User: The target is MerR from Enterococcus faecalis, possibly just one domain of it.

Target sequence: MTTRTNPYDPKNSNLIKIGSNLKRLRNKKKLSIETFSEKVSLSSKSISNYERGLNLISIESIIRIHESGLFEEYNLLDLFQILIIDVFDSSEK

Starting nanobody, numbered sequentially along its chain: EVQLVESGGGLVQAGGSLRLSCVASGITSDLQLVAWYRQPPGNERDWVATIFESFTFYADSVKGRFTVSRDNAKNTLYLQMNSLEPEDTATYYCWDFVRNIWGQGTLVTVSS

A model of the two together, with the target as the first chain:
């Protein structure tokens, strides 16, 4: 497991922001964590941990979300932008 | 403890090139998500580029001129800066997103 902890911020703001973006994408499709994880072929625990900012979402997980077909309106780079890159733009300070 | 150290900054004429290095020391088996930021004199830090595993992303202002790469054997990230402009003058920082650790910075000055 390649998960890293973030010791500087008890609220873990950057990982929390990524998790919030993932939760927003899931809620846009109106899916529970359980149903979403089944559709994207990831465990419910993984999805929950990502959304809560406990783990950094892996590239493989983002690829699985893309390949699931749930977000046909987005290509893979769009998903990277929405989940990850937008956090950098908002946390540039 | 993990530390990030940038190097390679200096004075360069407009149109020139520099290659910055970001060396991670301490416990780092894998630098998963690292970004380059820069702080122009008297201004806020600006995002420059990000490397996430094998994917790279760039700010519009540097696309086509800057390239991020990684050498996992040396636990080092690079920022190749080409076609430098005076507006690229800044202190450049690398940032490990997961650990929320910043380097000390390396100064790049681009003269006209």
């Amino acid at each position: 497991m390649t998960t890293r902890t973030n010791p500087y911020d008890p609220k873990n703001s950057n990982l929390i922001k990524i998790g919030s973006n993932l939760k927003r994408l899931r809620n846009k499709k109106k899916l529970s964590i359980e149903t979403f994880s089944e559709k994207v072929s990831l465990s419910s625990k993984s999805i929950s941990n990502y959304e809560r900012g406990l783990n950094l979402i892996s590239i493989e997980s983002i690829i699985r979300i893309h390949e699931s077909g749930l977000f046909e309106e987005y290509n893979l780079l769009d998903l990277f932008q929405i989940l990850i890159i937008d956090v950098f733009d908002s946390s540039e300070k | 403890e993990v530390q990030l150290v940038e190097s390679g900054g200096g004075l360069v004429q407009a149109g020139g090139s520099l290659r910055l290095s970001c060396v991670a020391s301490g416990i780092t088996s894998d630098l998963q998500l690292v970004a380059w930021y820069r702080q122009p004199p008297g201004n806020e830090r600006d995002w420059v580029a990000t490397i996430f595993e094998s994917f790279t992303f760039y700010a519009d202002s540097v696309k086509g001129r800057f390239t991020v790469s990684r050498d996992n054997a040396k636990n080092t990230l690079y920022l190749q800066m080409n076609s430098l402009e005076p507006e690229d003058t800044a202190t450049y920082y690398c940032w490990d997103f997961v650990r929320n650790i910043w380097g000390q910075g390396t100064l790049v000055t681009v003269s006209s």

Reply: Every structure and every verdict on binding here comes from computation rather than measurement.

User: The first step is N100I, in the binder's CDR3. How does it fare?

Reply: It ranks worse, so the starting design stays as the template. N100 only grazes the target's N6. With isoleucine there, the complex cannot be modelled reliably, and that faint original contact does little to explain why.

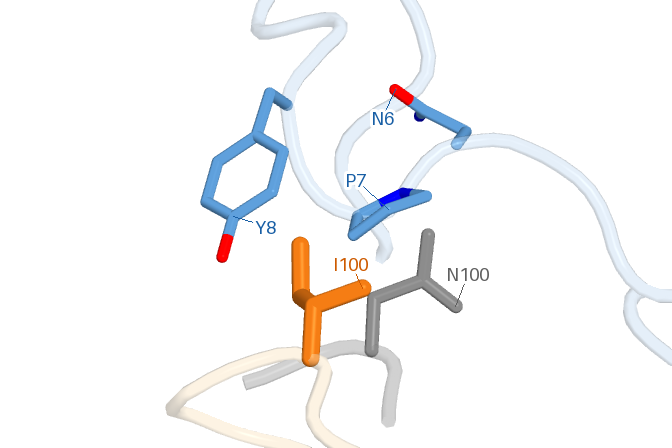
N100I beside target N6, P7 and Y8, with the old side chain gray, the new one orange and target residues blue. Only one of the repeated predictions is pictured each time, with dashes for its possible hydrogen bonds; the text goes by what most predictions agree on, which may be fewer bonds.

User: What about L33F, in CDR1?

Reply: This is predicted to be harmful. The binder's L33 nestles against the target's L56, I84 and F88, while the variant has no dependable pose. Phenylalanine is also hydrophobic, so its bulk or shape may be the problem.

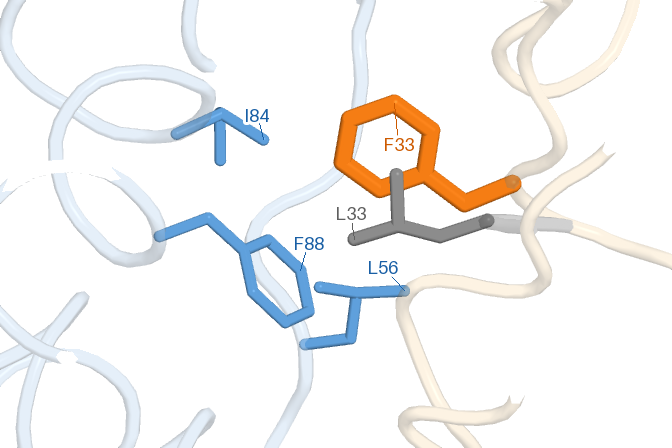
L33F with target L56, I84 and F88.

User: And Q32E/W95N, in CDR1 and CDR3?

Reply: The pair ranks better and becomes the template. Binder position 32 brushes target L56 both before and after. W95 lies against target N14 and F88, whereas N95 keeps no lasting contact, and the binder repositions. Losing a large ring might let it settle more comfortably, but neither change can be credited alone.

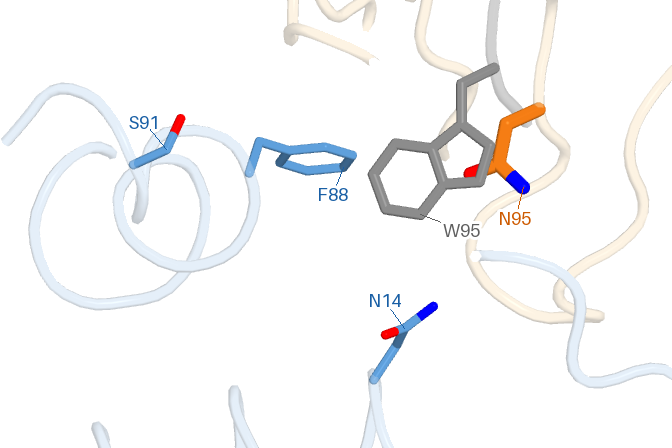
W95N with target N14, F88 and S91.

User: What does E53G do in CDR2?

Reply: It is predicted to stabilize the complex and is carried forward. E53 rests on the target's I59, which glycine hardly reaches. The pose moves, and the binder's F52 gains target I62. Removing a charged side chain from beside a hydrophobic surface plausibly lets the neighboring ring sit closer.

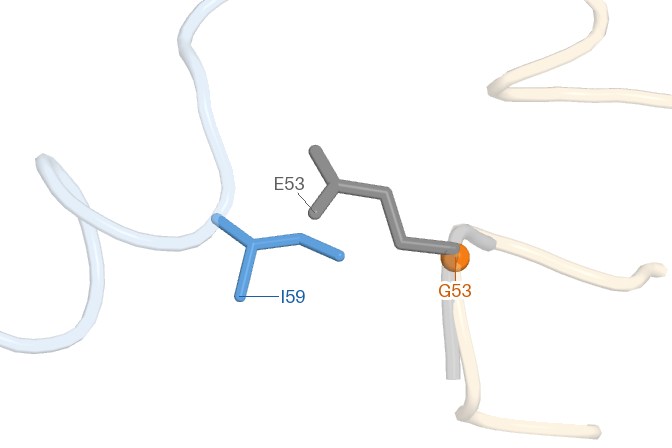
E53G with target I59.

User: Next is F97N/N100A, both in CDR3.

Reply: That ranks far worse. The binder's F97 covers target N14, I18, V87 and F88, but asparagine keeps only N14 and F88, and the pose changes. Alanine at 100 also gives up faint contacts with target D9, K11 and N14. The lost hydrophobic cover is a likely cause, though the changes are not tested separately.

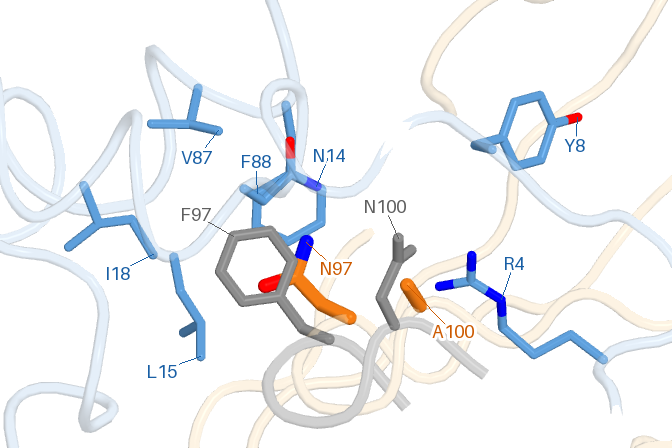
F97N/N100A with target residues including N14, I18, V87 and F88.

User: How about A35V, in CDR1?

Reply: The prediction is that it is harmful. Both side chains touch the target's F88, but the binder's F52 trades target I62 for L56. Valine gains no new partner, and its extra bulk may disturb the surrounding fit.

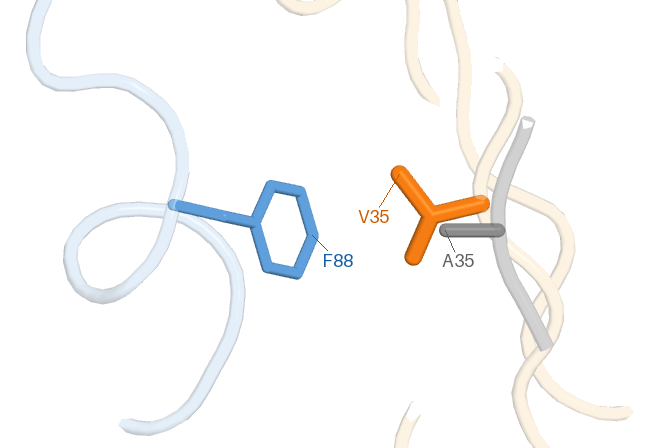
A35V with target F88.

User: What happens with L33E?

Reply: It is predicted to destabilize the complex severely. Leucine's contacts with target L56, I84 and F88 give way to a model with no trustworthy placement. Burying a carboxylate among those nonpolar side chains would probably be costly.

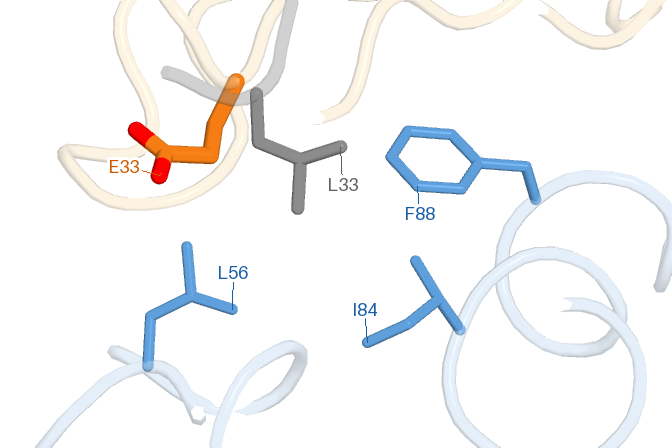
L33E, laid onto the earlier design's pose, with target L56, I84 and F88.

User: And F52L, in CDR2?

Reply: This one ranks far below the template. The binder's F52 spans target I59, I62, F80 and I84. Leucine retains just I59 and F80, and the binder shifts. Being hydrophobic seems insufficient here without the ring's breadth.

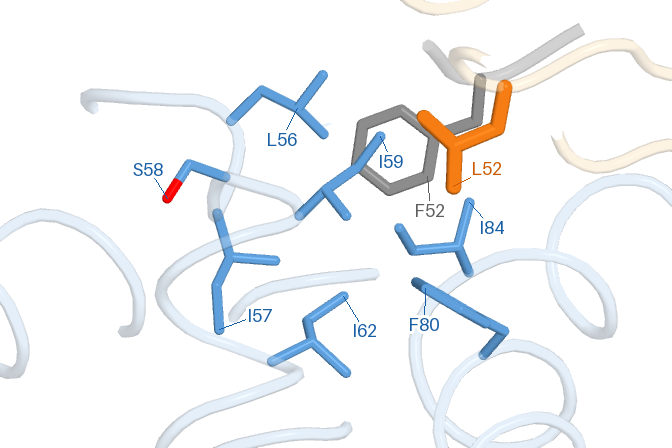
F52L with target residues including I59, I62, F80 and I84.

User: How does L33N compare?

Reply: It ranks worse. Asparagine holds on to target L56 but lets go of I84 and F88. In the altered pose, the binder's F52 and F97 pick up L56, yet F97 loses I18 and V87, and binder Y37 loses F88. Even an uncharged polar group appears ill suited to this site.

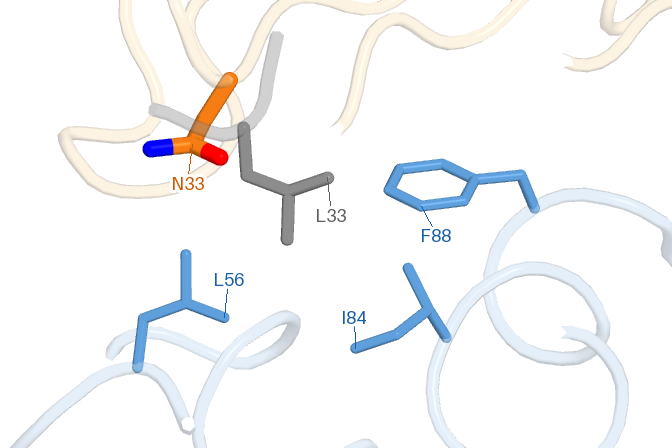
L33N with target L56, I84 and F88.

User: What about F55W, in CDR2?

Reply: It is predicted to be very harmful. The binder's F55 lies across target I59 and F80. Tryptophan keeps F80 and reaches L76 and L77, but leaves I59, while binder F52 loses I62. The new contacts apparently cannot repay those lost around I59 and I62.

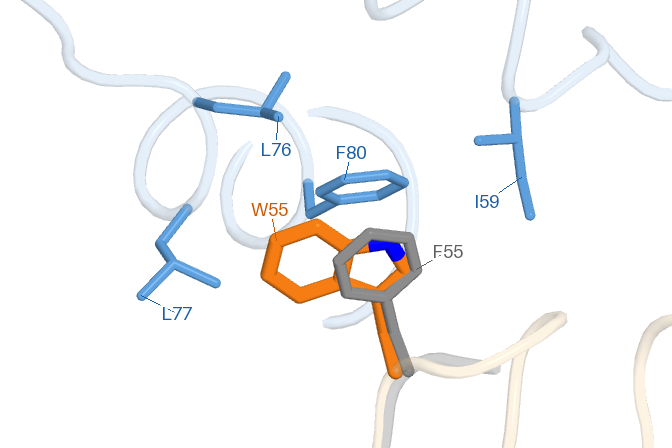
F55W with target I59, L76, L77 and F80.

User: What comes of E32L, in CDR1?

Reply: The design ranks much worse. The binder's E32 skims target L56 and I59, and leucine skims only L56. The pose moves, and binder F52 again loses I62. Such light contacts hardly account for so large a drop, so the effect may be indirect.

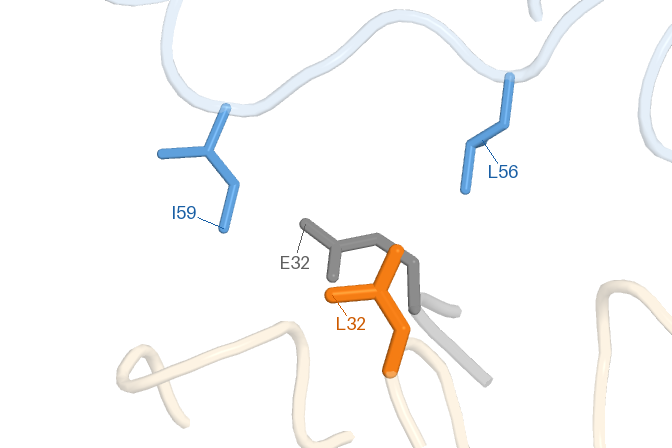
E32L with target L56 and I59.

User: And T50V, in CDR2?

Reply: It is predicted to be helpful, and this design becomes the template. Both residues sit against the target's I85 and F88. Valine keeps threonine's shape but replaces its hydroxyl with a methyl, which probably suits those nonpolar neighbors. Elsewhere, binder E32 settles onto L56, and binder W47 now hydrogen-bonds to target D89 instead of simply resting on it.

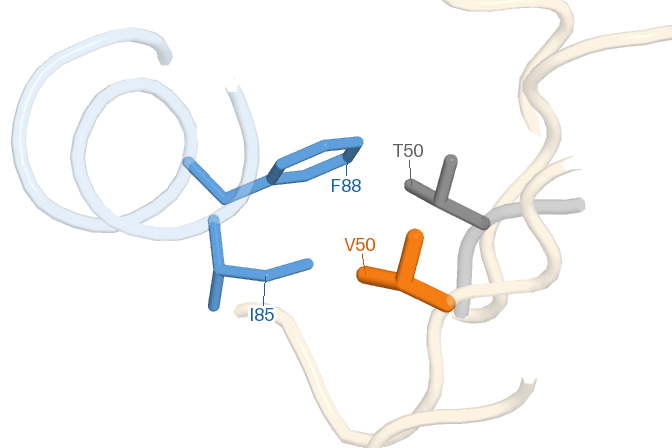
T50V with target I85 and F88.

User: What does V50L do at the same position?

Reply: It ranks worse than valine. Leucine still meets target I85 and F88, but binder L33 loses I84. The hydrogen bonds from binder W47 to D89 and from the F97 backbone to target N14 also disappear. The longer side chain may prop the surfaces apart.

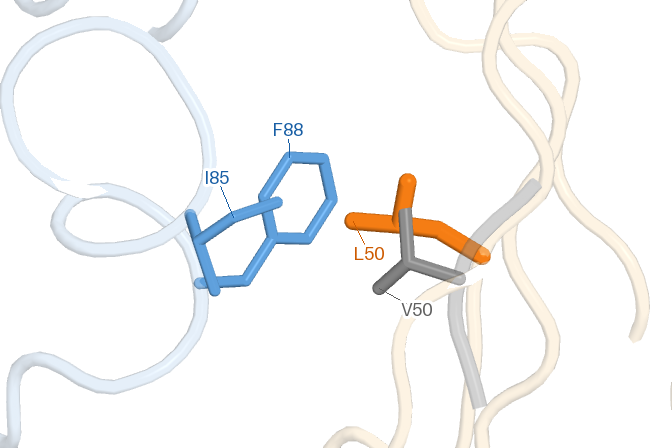
V50L with target I85 and F88.

User: How does L33E fare on the current template?

Reply: Again it is predicted to be strongly harmful. This time a pose emerges, displaced, in which glutamate keeps target L56 but not I84 or F88. Binder F52 gains L56, while E32 and V98 lose it and F97 loses V87. That supports the idea that charge fits poorly here.

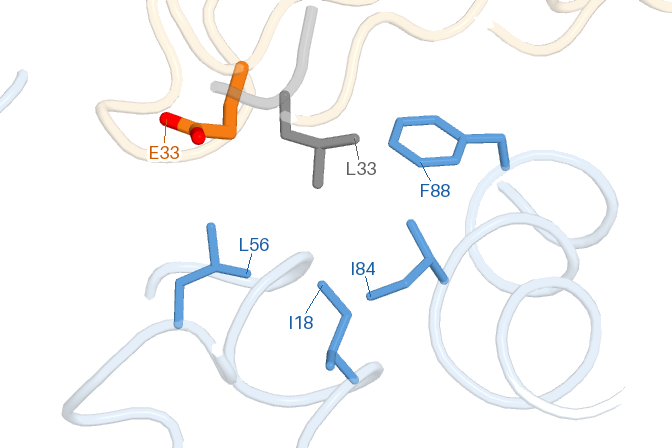
L33E with target I18, L56, I84 and F88.

User: What about F57V, in CDR2?

Reply: It is predicted to destabilize the complex greatly. The binder's F57 bridges target F80 and I85, and valine reaches only I85. The ring's contact with F80 therefore looks important.

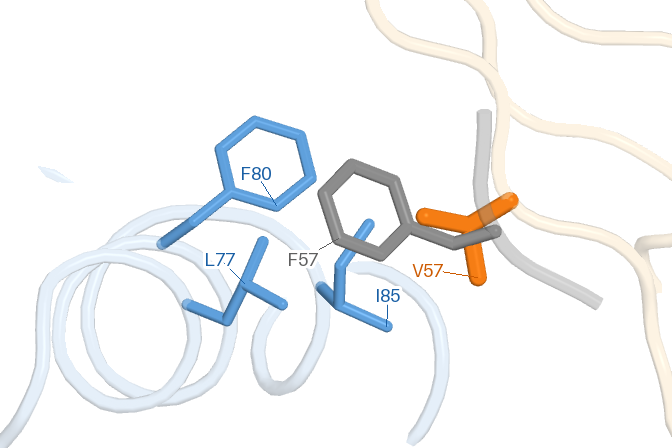
F57V with target L77, F80 and I85.

User: And V50T/V98F, in CDR2 and CDR3?

Reply: Together they rank far worse. In the template, V50 meets target I85 and F88, and V98 meets L15 and L56. The variant cannot be placed with confidence. Restoring threonine undoes an earlier gain, and phenylalanine may crowd its site, but their shares cannot be separated.

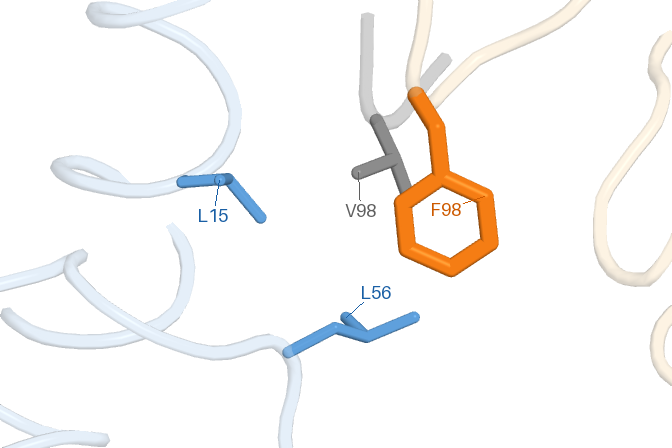
V98F with target L15 and L56.

User: What happens with L33T/F97Y?

Reply: The pair is predicted to be harmful. Threonine at 33 loses target I84 and F88 and only grazes L56. Tyrosine at 97 preserves the backbone hydrogen bond to target N14 and the contact with F88, but no longer lies against N14, I18, V87 or S91. As the pose shifts, binder F52 gains L56 and E32 loses it. Both changes add a hydroxyl near nonpolar surface, so either could be responsible.

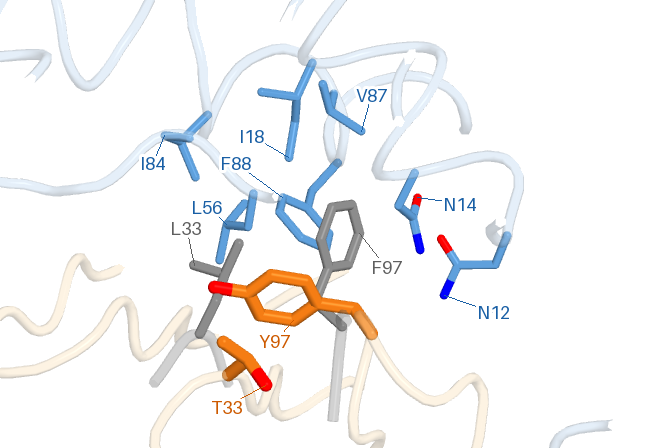
L33T/F97Y with target residues including N14, I18, L56, I84, V87 and F88.

User: Which design is best overall?

Reply: The one carrying Q32E/T50V/E53G/W95N. It ranks far better than the start, and its interface is predicted with confidence.

Final sequence: EVQLVESGGGLVQAGGSLRLSCVASGITSDLELVAWYRQPPGNERDWVAVIFGSFTFYADSVKGRFTVSRDNAKNTLYLQMNSLEPEDTATYYCNDFVRNIWGQGTLVTVSS

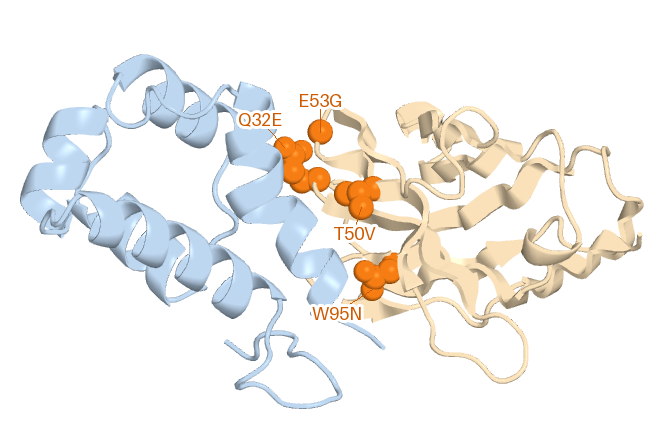
The whole final complex, with the target pale blue, the binder pale orange and side chains that differ from the start as orange spheres.

User: So what does this target want from a binder?

Reply: The predictions favor closely fitted hydrophobic cover of a largely helical surface. The target's F88 is the hub, surrounded by binder L33, A35, Y37, W47, V50 and F97. Size matters there: leucine is favored at 33, alanine at 35 and valine at 50, and the larger replacement tried at each ranks worse.

Phenylalanines at binder positions 52, 55 and 57 cover the target's I59, I62, F80, I84 and I85, and each ranks far above the alternative tried. Phenylalanine also looks preferable at 97, over target I18 and V87, as does valine at 98, by L15 and L56, although both are only tested in paired changes.

Around this core, the predictions favor glycine over glutamate at binder position 53, glutamate over leucine at 32 and asparagine over isoleucine at 100, while N95 is supported only together with E32. Modelled hydrogen bonds join binder Y37 to target S91, W47 to D89, and the F97 backbone to N14. The things to avoid are charged or polar side chains at 33, smaller ones at 52 and 57, tryptophan at 55, and extra bulk around the target's F88.